The target is a cupin 2 conserved barrel domain protein from Thermoproteota.

Target sequence: MITRPKVVKANEVDILPVENARNTWIRVLISTSEAPTYAMRLFEMDIDGHIDAHSHPWEHEIFVLEGRVRIRVENDIYDLDPYTAIYIPPNKIHEYWNIGNTKAKFLCIIPVKPTLIE

Starting minibinder: MSKKEKFEKEAEAVAKKVEEYAKQGLSLKEIVEKLEEEFDAEFVAGRLNGKEAILMWEPFEGDKLLQAYIYIIRDKNGEFKRIEFEMKIVNRLV

Backbone model:
């Protein structure tokens, strides 16, 4: 866990492929091992990008920076333009598509500690 | 023994204790309090898919989590019926 301020430019952070996804990459800007409460990740989806349906015991707070992203949460579909936020509760099935004709980017914040819904 | 194997062994011991305490009529909160005294592990508790659940978890290989779900199943009168138990490894790069 780091105890000093961290400043990082996104383009200097390693880019990694997302598992069970197509044309989709992640940059871990602030990791779960660095900060005590939240991690901050930048997702980059090229044209036809897709992240397979999945669920897990942590929430997402997502803010779309550019492009157009479709997110399914359970049976509901949300088409998101830039400067749009979505909250995805823990343990909900969710799936992502880049539905635009340019690269899409969104910020994704997750907690370090898992959560169960009471 | 690997870190994964140690976690799995400890999770099995935890599940056995959860069963013991649930049979004794302890609440979810009381069970978690005892587990926190008896094991050097991280626990969260709540409900998942309509079931009382205890999640034991540990960081693994950077961006992964080891997870053990222990579900407490009760009958319609609230009496203990059984434990259900599941272990997984999940990747947080999603």
């Amino acid at each position: 866990m780091i105890t000093r301020p961290k400043v990082v430019k996104a383009n200097e952070v390693d880019i990694l492929p997302v598992e069970n996804a197509r044309n989709t990459w992640i940059r871990v800007l602030i990791s779960t091992s660095e900060a005590p409460t939240y991690a901050m990740r930048l997702f980059e989806m090229d044209i036809d990008g897709h992240i397979d349906a999945h669920s897990h015991p942590w929430e997402h707070e997502i803010f779309v920076l550019e492009g157009r992203v479709r997110i399914r949460v359970e049976n509901d579909i949300y088409d998101l333009d830039p400067y749009t936020a979505i909250y995805i509760p823990p343990n909900k099935i969710h799936e992502y598509w880049n539905i635009g004709n340019t690269k899409a980017k969104f910020l994704c914040i997750i907690p370090v500690k898992p959560t169960l819904i009471e | 023994m690997s870190k994964k194997e140690k976690f799995e062994k400890e999770a099995e011991a935890v599940a056995k204790k959860v069963e013991e305490y649930a049979k004794q009529g302890l609440s979810l909160k009381e069970i978690v309090e005892k587990l926190e005294e008896e094991f050097d592990a991280e626990f969260v508790a709540g409900r998942l898919n309509g079931k009382e659940a205890i999640l034991m978890w540990e960081p693994f290989e950077g961006d992964k989590l080891l997870q053990a779900y222990i579900y407490i199943i009760r009958d319609k009168n609230g009496e203990f019926k059984r434990i259900e138990f599941e272990m997984k490894i999940v990747n947080r790069l999603v």

All structures and binding effects here are predicted, not measured, and could be wrong.

The first variant is V44L/A45Q/L55F, in the binder's first two strands. V44 rests against target K113 and L116, A45 grazes L116, and L55 lies across target P57, P114 and L116. The short version: no predicted change in binding, so the starting design remains the parent. Both L44 and F55 reach target I117, and binder E42 gains a salt bridge to K113, but contacts with target E118 and R41 disappear. The gains and losses may simply cancel.

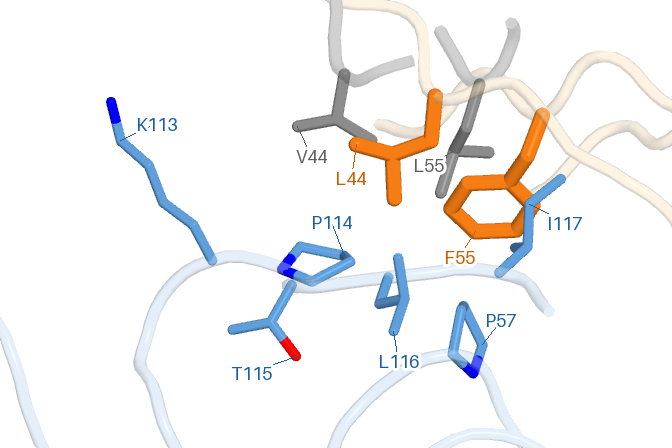
V44L and L55F, with old side chains in gray, new ones in orange, and target residues including P57, P114 and I117 in blue. Here and below, any dashes link polar atoms that lie close in one sampled model; a bond that most other predictions lack is treated as absent in the text.

K3E/L93H/V94Q changes both ends of the binder. K3, in the helix, has no lasting target contact. In the tail, L93 brushes a patch including target I26 and V28, while V94 touches target H54 and hydrogen-bonds through its backbone to R41. Predicted call: enhances binding, and this becomes the parent. H93 settles against I26 and V28. Q94 keeps H54 and trades the R41 bond for hydrogen bonds to target H60 and the E19 backbone. A better-seated tail is the likely reason, though no mutation is tested alone.

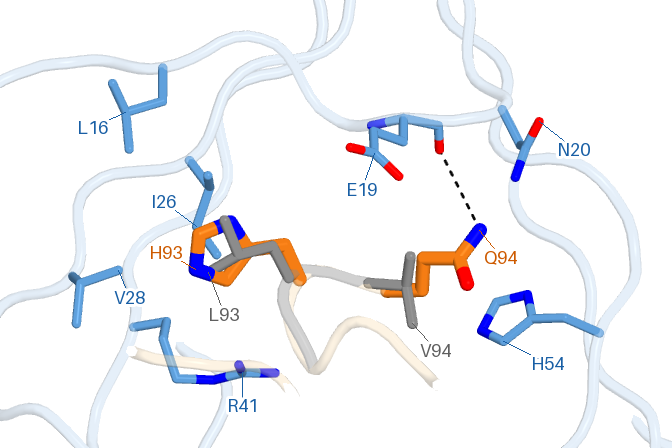
V94Q and L93H near target E19, I26, V28, R41 and H54.

In E52D/V90M, binder E52 has no regular partner on the target, and V90, on the fourth strand, leans on target W58. The predicted binding outlook is strongly positive, and both mutations carry forward. M90 spans target H56 and W58, while binder Q94 exchanges its E19 bond for a backbone bond to target R41. Methionine's long, flexible side chain plausibly fits these two rings better than a short, branched valine.

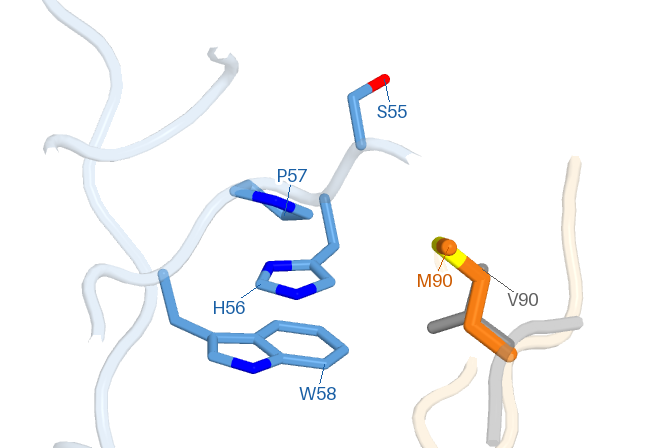
V90M beside target S55, H56, P57 and W58.

W57Y/M90T alters that methionine on target H56 and W58, along with binder W57, which covers target K113 and P114 from the second strand. In short, binding is expected to be worse, and the parent stays. Y57 retains only P114, T90 retains only W58, and binder Q94 swaps its R41 bond back for E19. Each smaller side chain covers less of the target, so either could contribute.

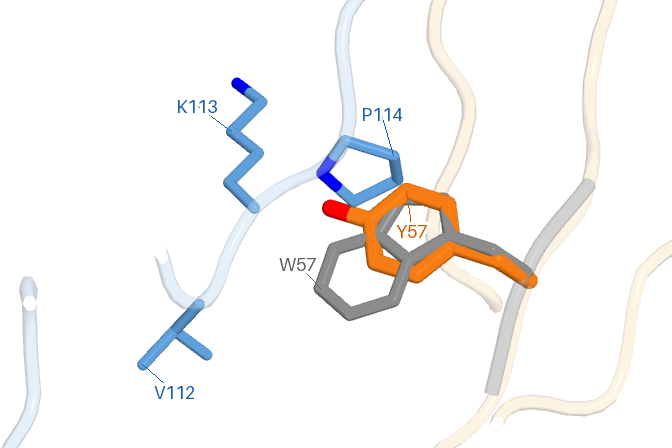
W57Y next to target V112, K113 and P114.

G62N/D63E sits in a binder loop, where G62 makes no consistent contact and D63 hydrogen-bonds to target T32. The prediction is that it does little to binding, so it is not kept. N62 finds no partner either, while the longer E63 bonds to both the side chain and backbone of T32 and touches target S31. The extra contacts bring no evident gain.

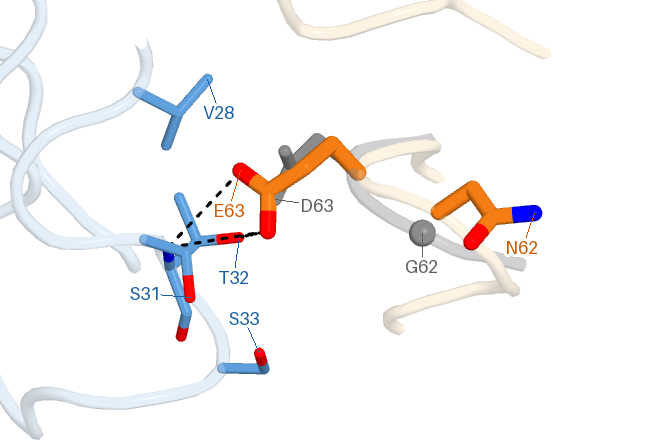
D63E and G62N by target S31, T32 and S33.

L55W/W57Y/M90N changes three strand residues: L55 on target P57, P114 and L116, W57 on target K113 and P114, and M90 on target H56 and W58. Computed binding outlook: strongly negative. The variant cannot be reliably placed on the target, so there are no new contacts to read. Crowding at position 55 and reduced nonpolar cover at the other two are possible causes.

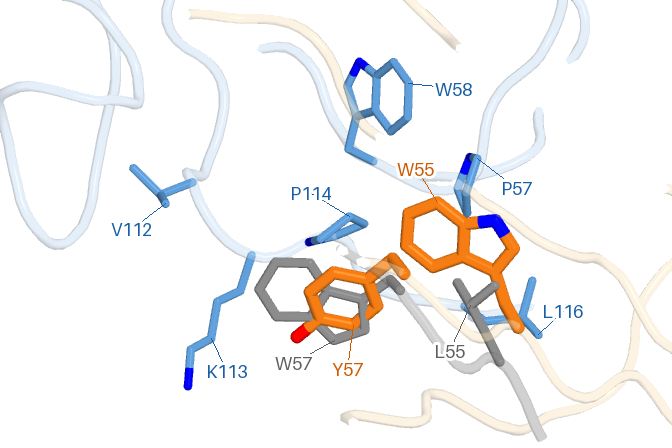
L55W and W57Y with target P57, K113, P114 and L116.

Next is W57Y/R92M/H93L. Binder W57 covers target K113 and P114, and H93 covers target I26 and V28. Binder R92 lies against target T32, W58 and I110, hydrogen-bonds to the backbones of P111 and V112, and uses its own backbone to bond to R41.

The short version: much worse predicted binding. M92 holds only R41 and W58, Y57 loses K113, and L93 loses V28. Binder D63 also lets go of T32, and new bonds to target E19 and E118 appear not to compensate. Methionine has much of arginine's length but no side-chain hydrogen-bond donors, which may explain part of the drop.

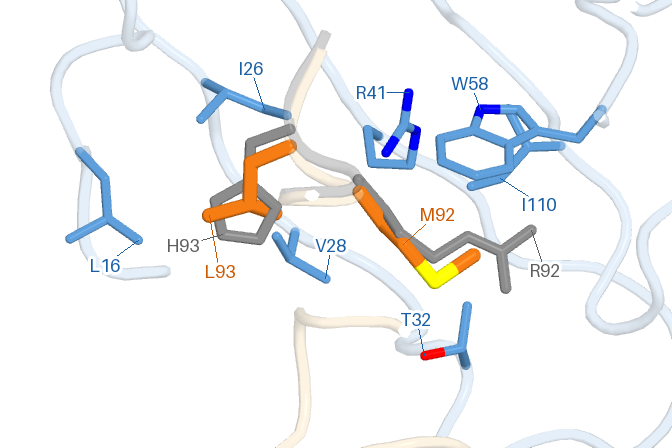
R92M and H93L among target I26, V28, R41, W58 and I110.

R47Y/R92M/H93W replaces binder R47, which touches target E118 from the first strand, together with R92 in its hydrogen-bond network and H93 on target I26 and V28. Predicted call: sharply reduces binding. No dependable arrangement of the complex emerges. Losing R92's donors while adding a bulky neighbor could unseat the tail, but that is conjecture.

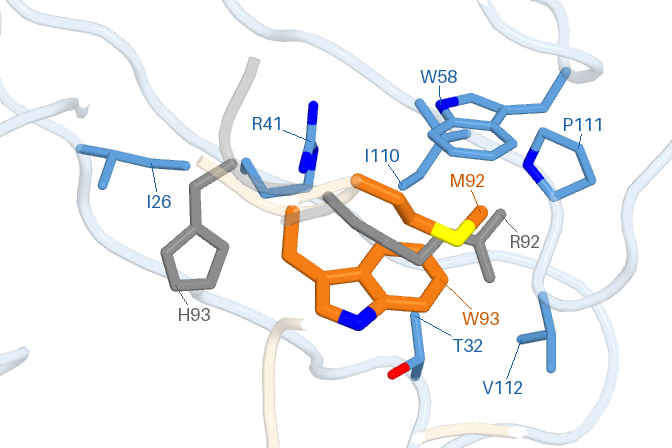
R92M and H93W with target I26, R41, W58, P111 and V112.

W57Y/R92Q/Q94R changes binder W57 on target K113 and P114, R92 at the target's P111 and V112 backbone, and Q94 against target R41 and H54. The modelled outlook for binding is very negative. R94 picks up target V18, N20, I51 and H56, yet Q92 keeps only R41 and W58, Y57 loses K113, and binder D63 loses T32. An arginine at the tip apparently cannot make up for those losses.

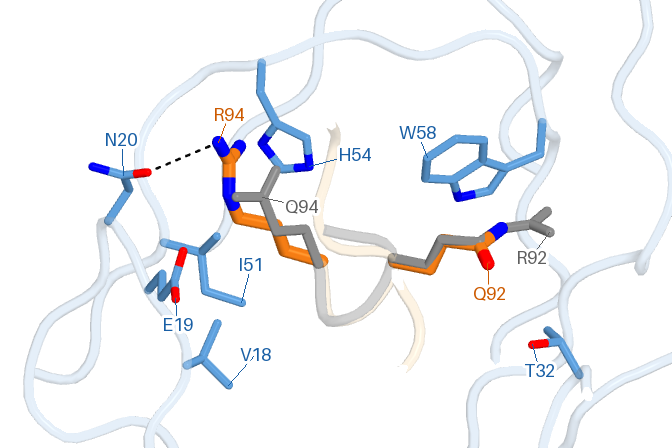
Q94R and R92Q near target V18, N20, I51, H54 and W58.

In L48F/A53F/R92H, binder L48 touches the target's N91, A53 skims target L116, and R92 stretches to target P111 and V112. Put briefly, binding is predicted to be far worse. The modelled placement is too uncertain to explain why. Histidine may fall short of arginine's partners, or two new phenylalanines may crowd the binder's sheet.

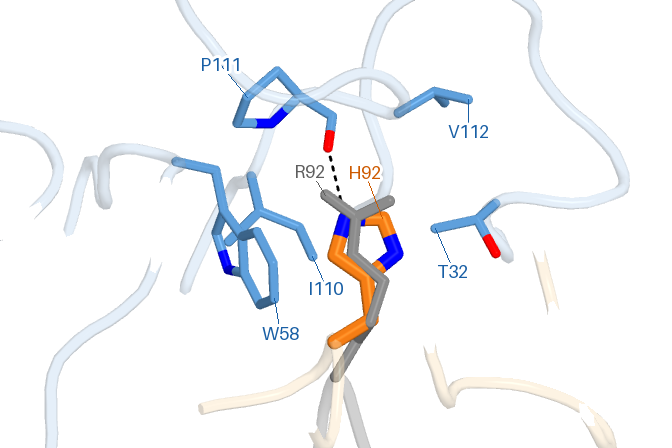
R92H with target T32, W58, I110, P111 and V112.

W57M/R92M/H93D swaps the binder's tryptophan on target K113 and P114, its arginine by target W58 and I110, and its histidine on target I26 and V28. The predicted call is a large loss of binding. Again there is no trustworthy bound structure. Beyond the missing arginine, a charged aspartate would probably suit the nonpolar I26 and V28 poorly.

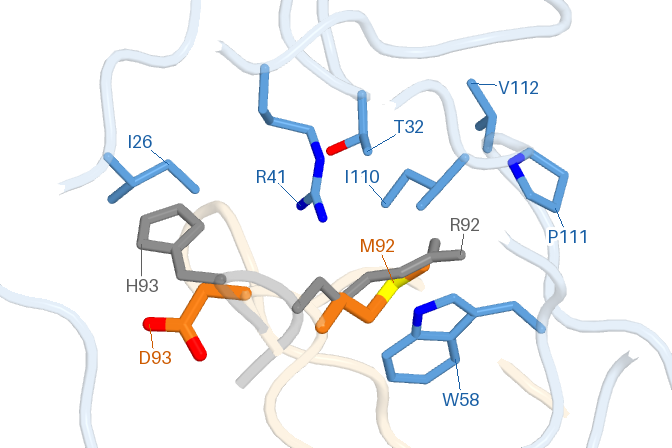
R92M and H93D with target I26, R41, W58 and I110.

D63E/Q67L/N91S revisits binder D63, bonded to target T32. It also changes Q67, which grazes target P57 from the third strand, and binder N91, in light contact with target E19 and W58. Predicted binding outlook: positive, and this is the new parent.

E63 engages both the side chain and backbone of T32, L67 rests on P57, and S91 stays peripheral. In the binder's tail, Q94 gains target H56 and R92 gives up T32. Since D63E made little difference alongside G62N, leucine against the nonpolar proline ring is an appealing explanation, though unproven.

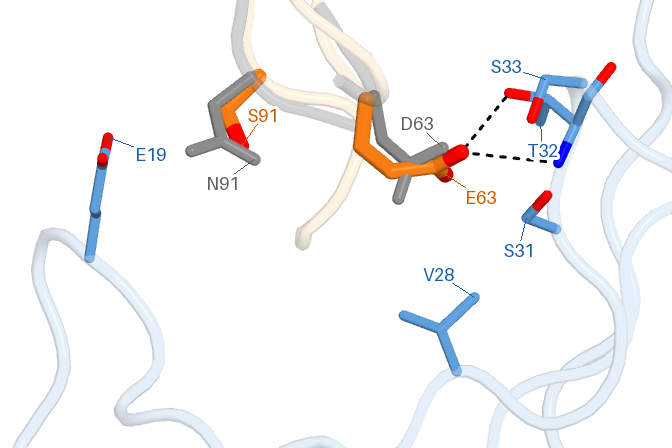
D63E and N91S near target E19, S31, T32 and S33.

V44A/L67K/R92Y changes binder V44 on target K113, T115 and L116, the new leucine on P57, and R92 beside target W58 and I110. The short version: binding is predicted to be much weaker. A44 and K67 hardly reach the target, and binder Q94 loses its R41 bond. Y92 preserves most of arginine's contacts but misses target P111, so lost nonpolar packing on the strands may matter as well.

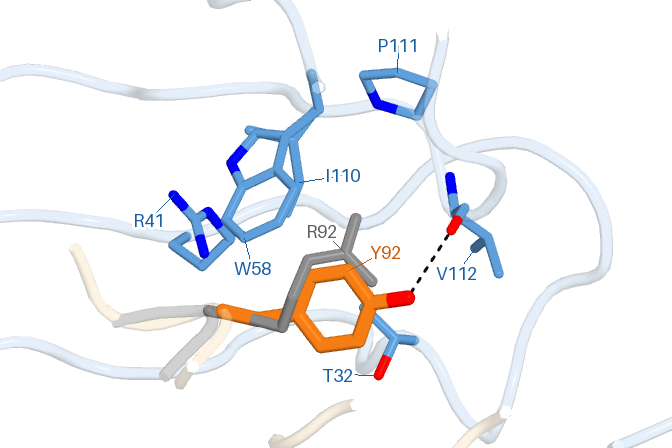
R92Y among target T32, R41, W58, I110 and V112.

V44M/L65I/R92V alters the same V44 and R92 contacts, plus binder L65, which meets target W58 from the third strand. Predicted call: greatly reduces binding. I65 still touches W58, and M44 moves onto target P114 while keeping T115. V92 retains only the backbone bond to target R41, and binder Q94 loses its own bond there. Valine seems too short to fill arginine's place.

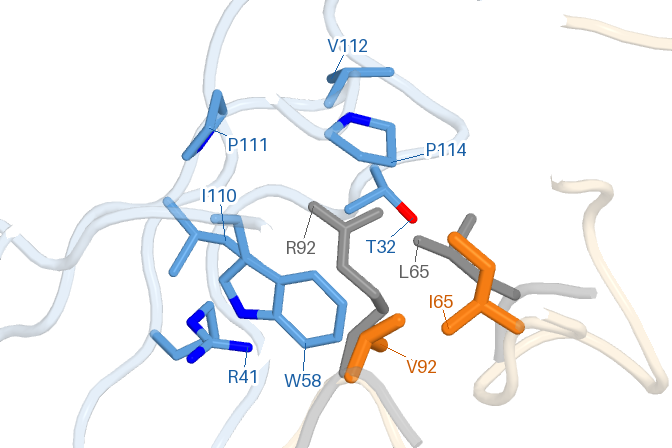
R92V and L65I beside target R41, W58, I110 and P114.

R47W/E63R/R92E replaces binder R47 on target E118 and reverses two charges: E63, bonded to target T32, and R92, bonded to target P111 and V112. The computed binding outlook is far poorer. W47 keeps E118, but R63 leaves T32 and only brushes target P17. E92 bonds to T32 and R41 while losing its other partners, and binder Q94 loses target R41 and H56. Glutamate cannot donate hydrogen bonds to backbone carbonyls, a probable part of the cost.

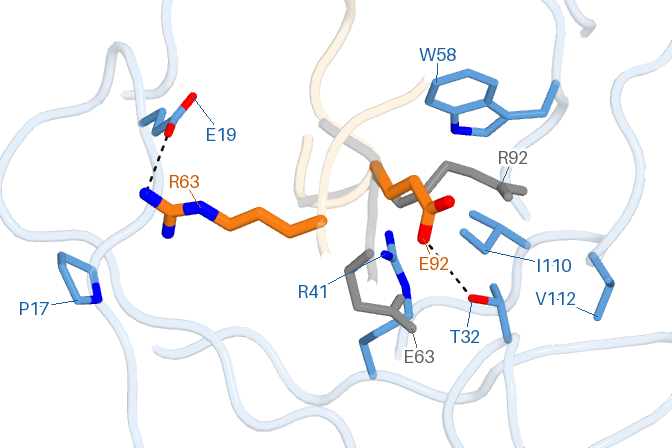
R92E and E63R near target P17, T32, R41 and W58.

In W57Y/E79K/Q94R, binder W57 covers target K113 and P114, loop residue E79 has no stable contact, and Q94 meets target R41, H54 and H56. In short, binding is expected to be much worse. The binder shifts on the target, with R94 moving to I26, Y57 losing K113, and binder L55 coming away from target P57 and L116. Keeping R92 is apparently not enough when the contacts around it change.

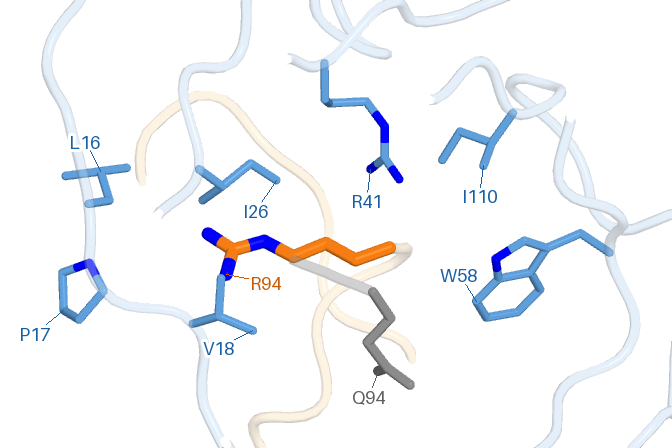
Q94R, with the parent overlaid on the new pose, near target L16, I26, R41 and W58.

The best design overall combines K3E/L93H/V94Q, E52D/V90M and D63E/Q67L/N91S. It is predicted to bind far better than the start, and its interface is modelled with confidence.

Final sequence: MSEKEKFEKEAEAVAKKVEEYAKQGLSLKEIVEKLEEEFDAEFVAGRLNGKDAILMWEPFEGEKLLLAYIYIIRDKNGEFKRIEFEMKIMSRHQ

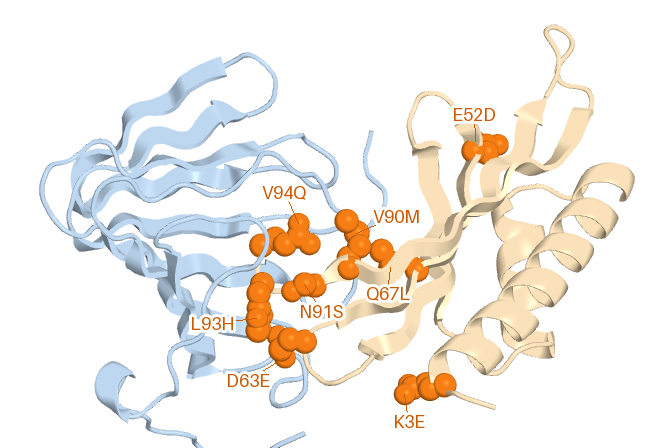
The final complex, with the target in pale blue, the binder in pale orange, and side chains that differ from the start as orange spheres.

Against this target, the predictions favor a well-anchored tail beside a largely nonpolar sheet surface. Binder position 92 appears to want arginine, long enough to lie along target W58 and I110 and able to donate hydrogen bonds to the P111 and V112 backbone. Every variant replacing it fares far worse, although all carry other mutations too. Next to it, the favored residues are histidine at 93, against target I26 and V28, and glutamine at 94, by target R41, H54 and H56.

On the binder's strands, the predictions favor a flexible methionine at 90 to reach target H56, and leucines at 65 and 67 for target W58 and P57. Binder V44, L55 and the broad ring of W57 cover the target's stretch from K113 to L116. In the loop, an acidic residue at 63 supplies hydrogen bonds to target T32.

The predictions disfavor combinations that shrink binder positions 57 or 90, put a positive charge at 63, 67 or 94, or replace H93 along with R92. New contacts alone are a poor guide, especially when they come at the expense of these existing ones.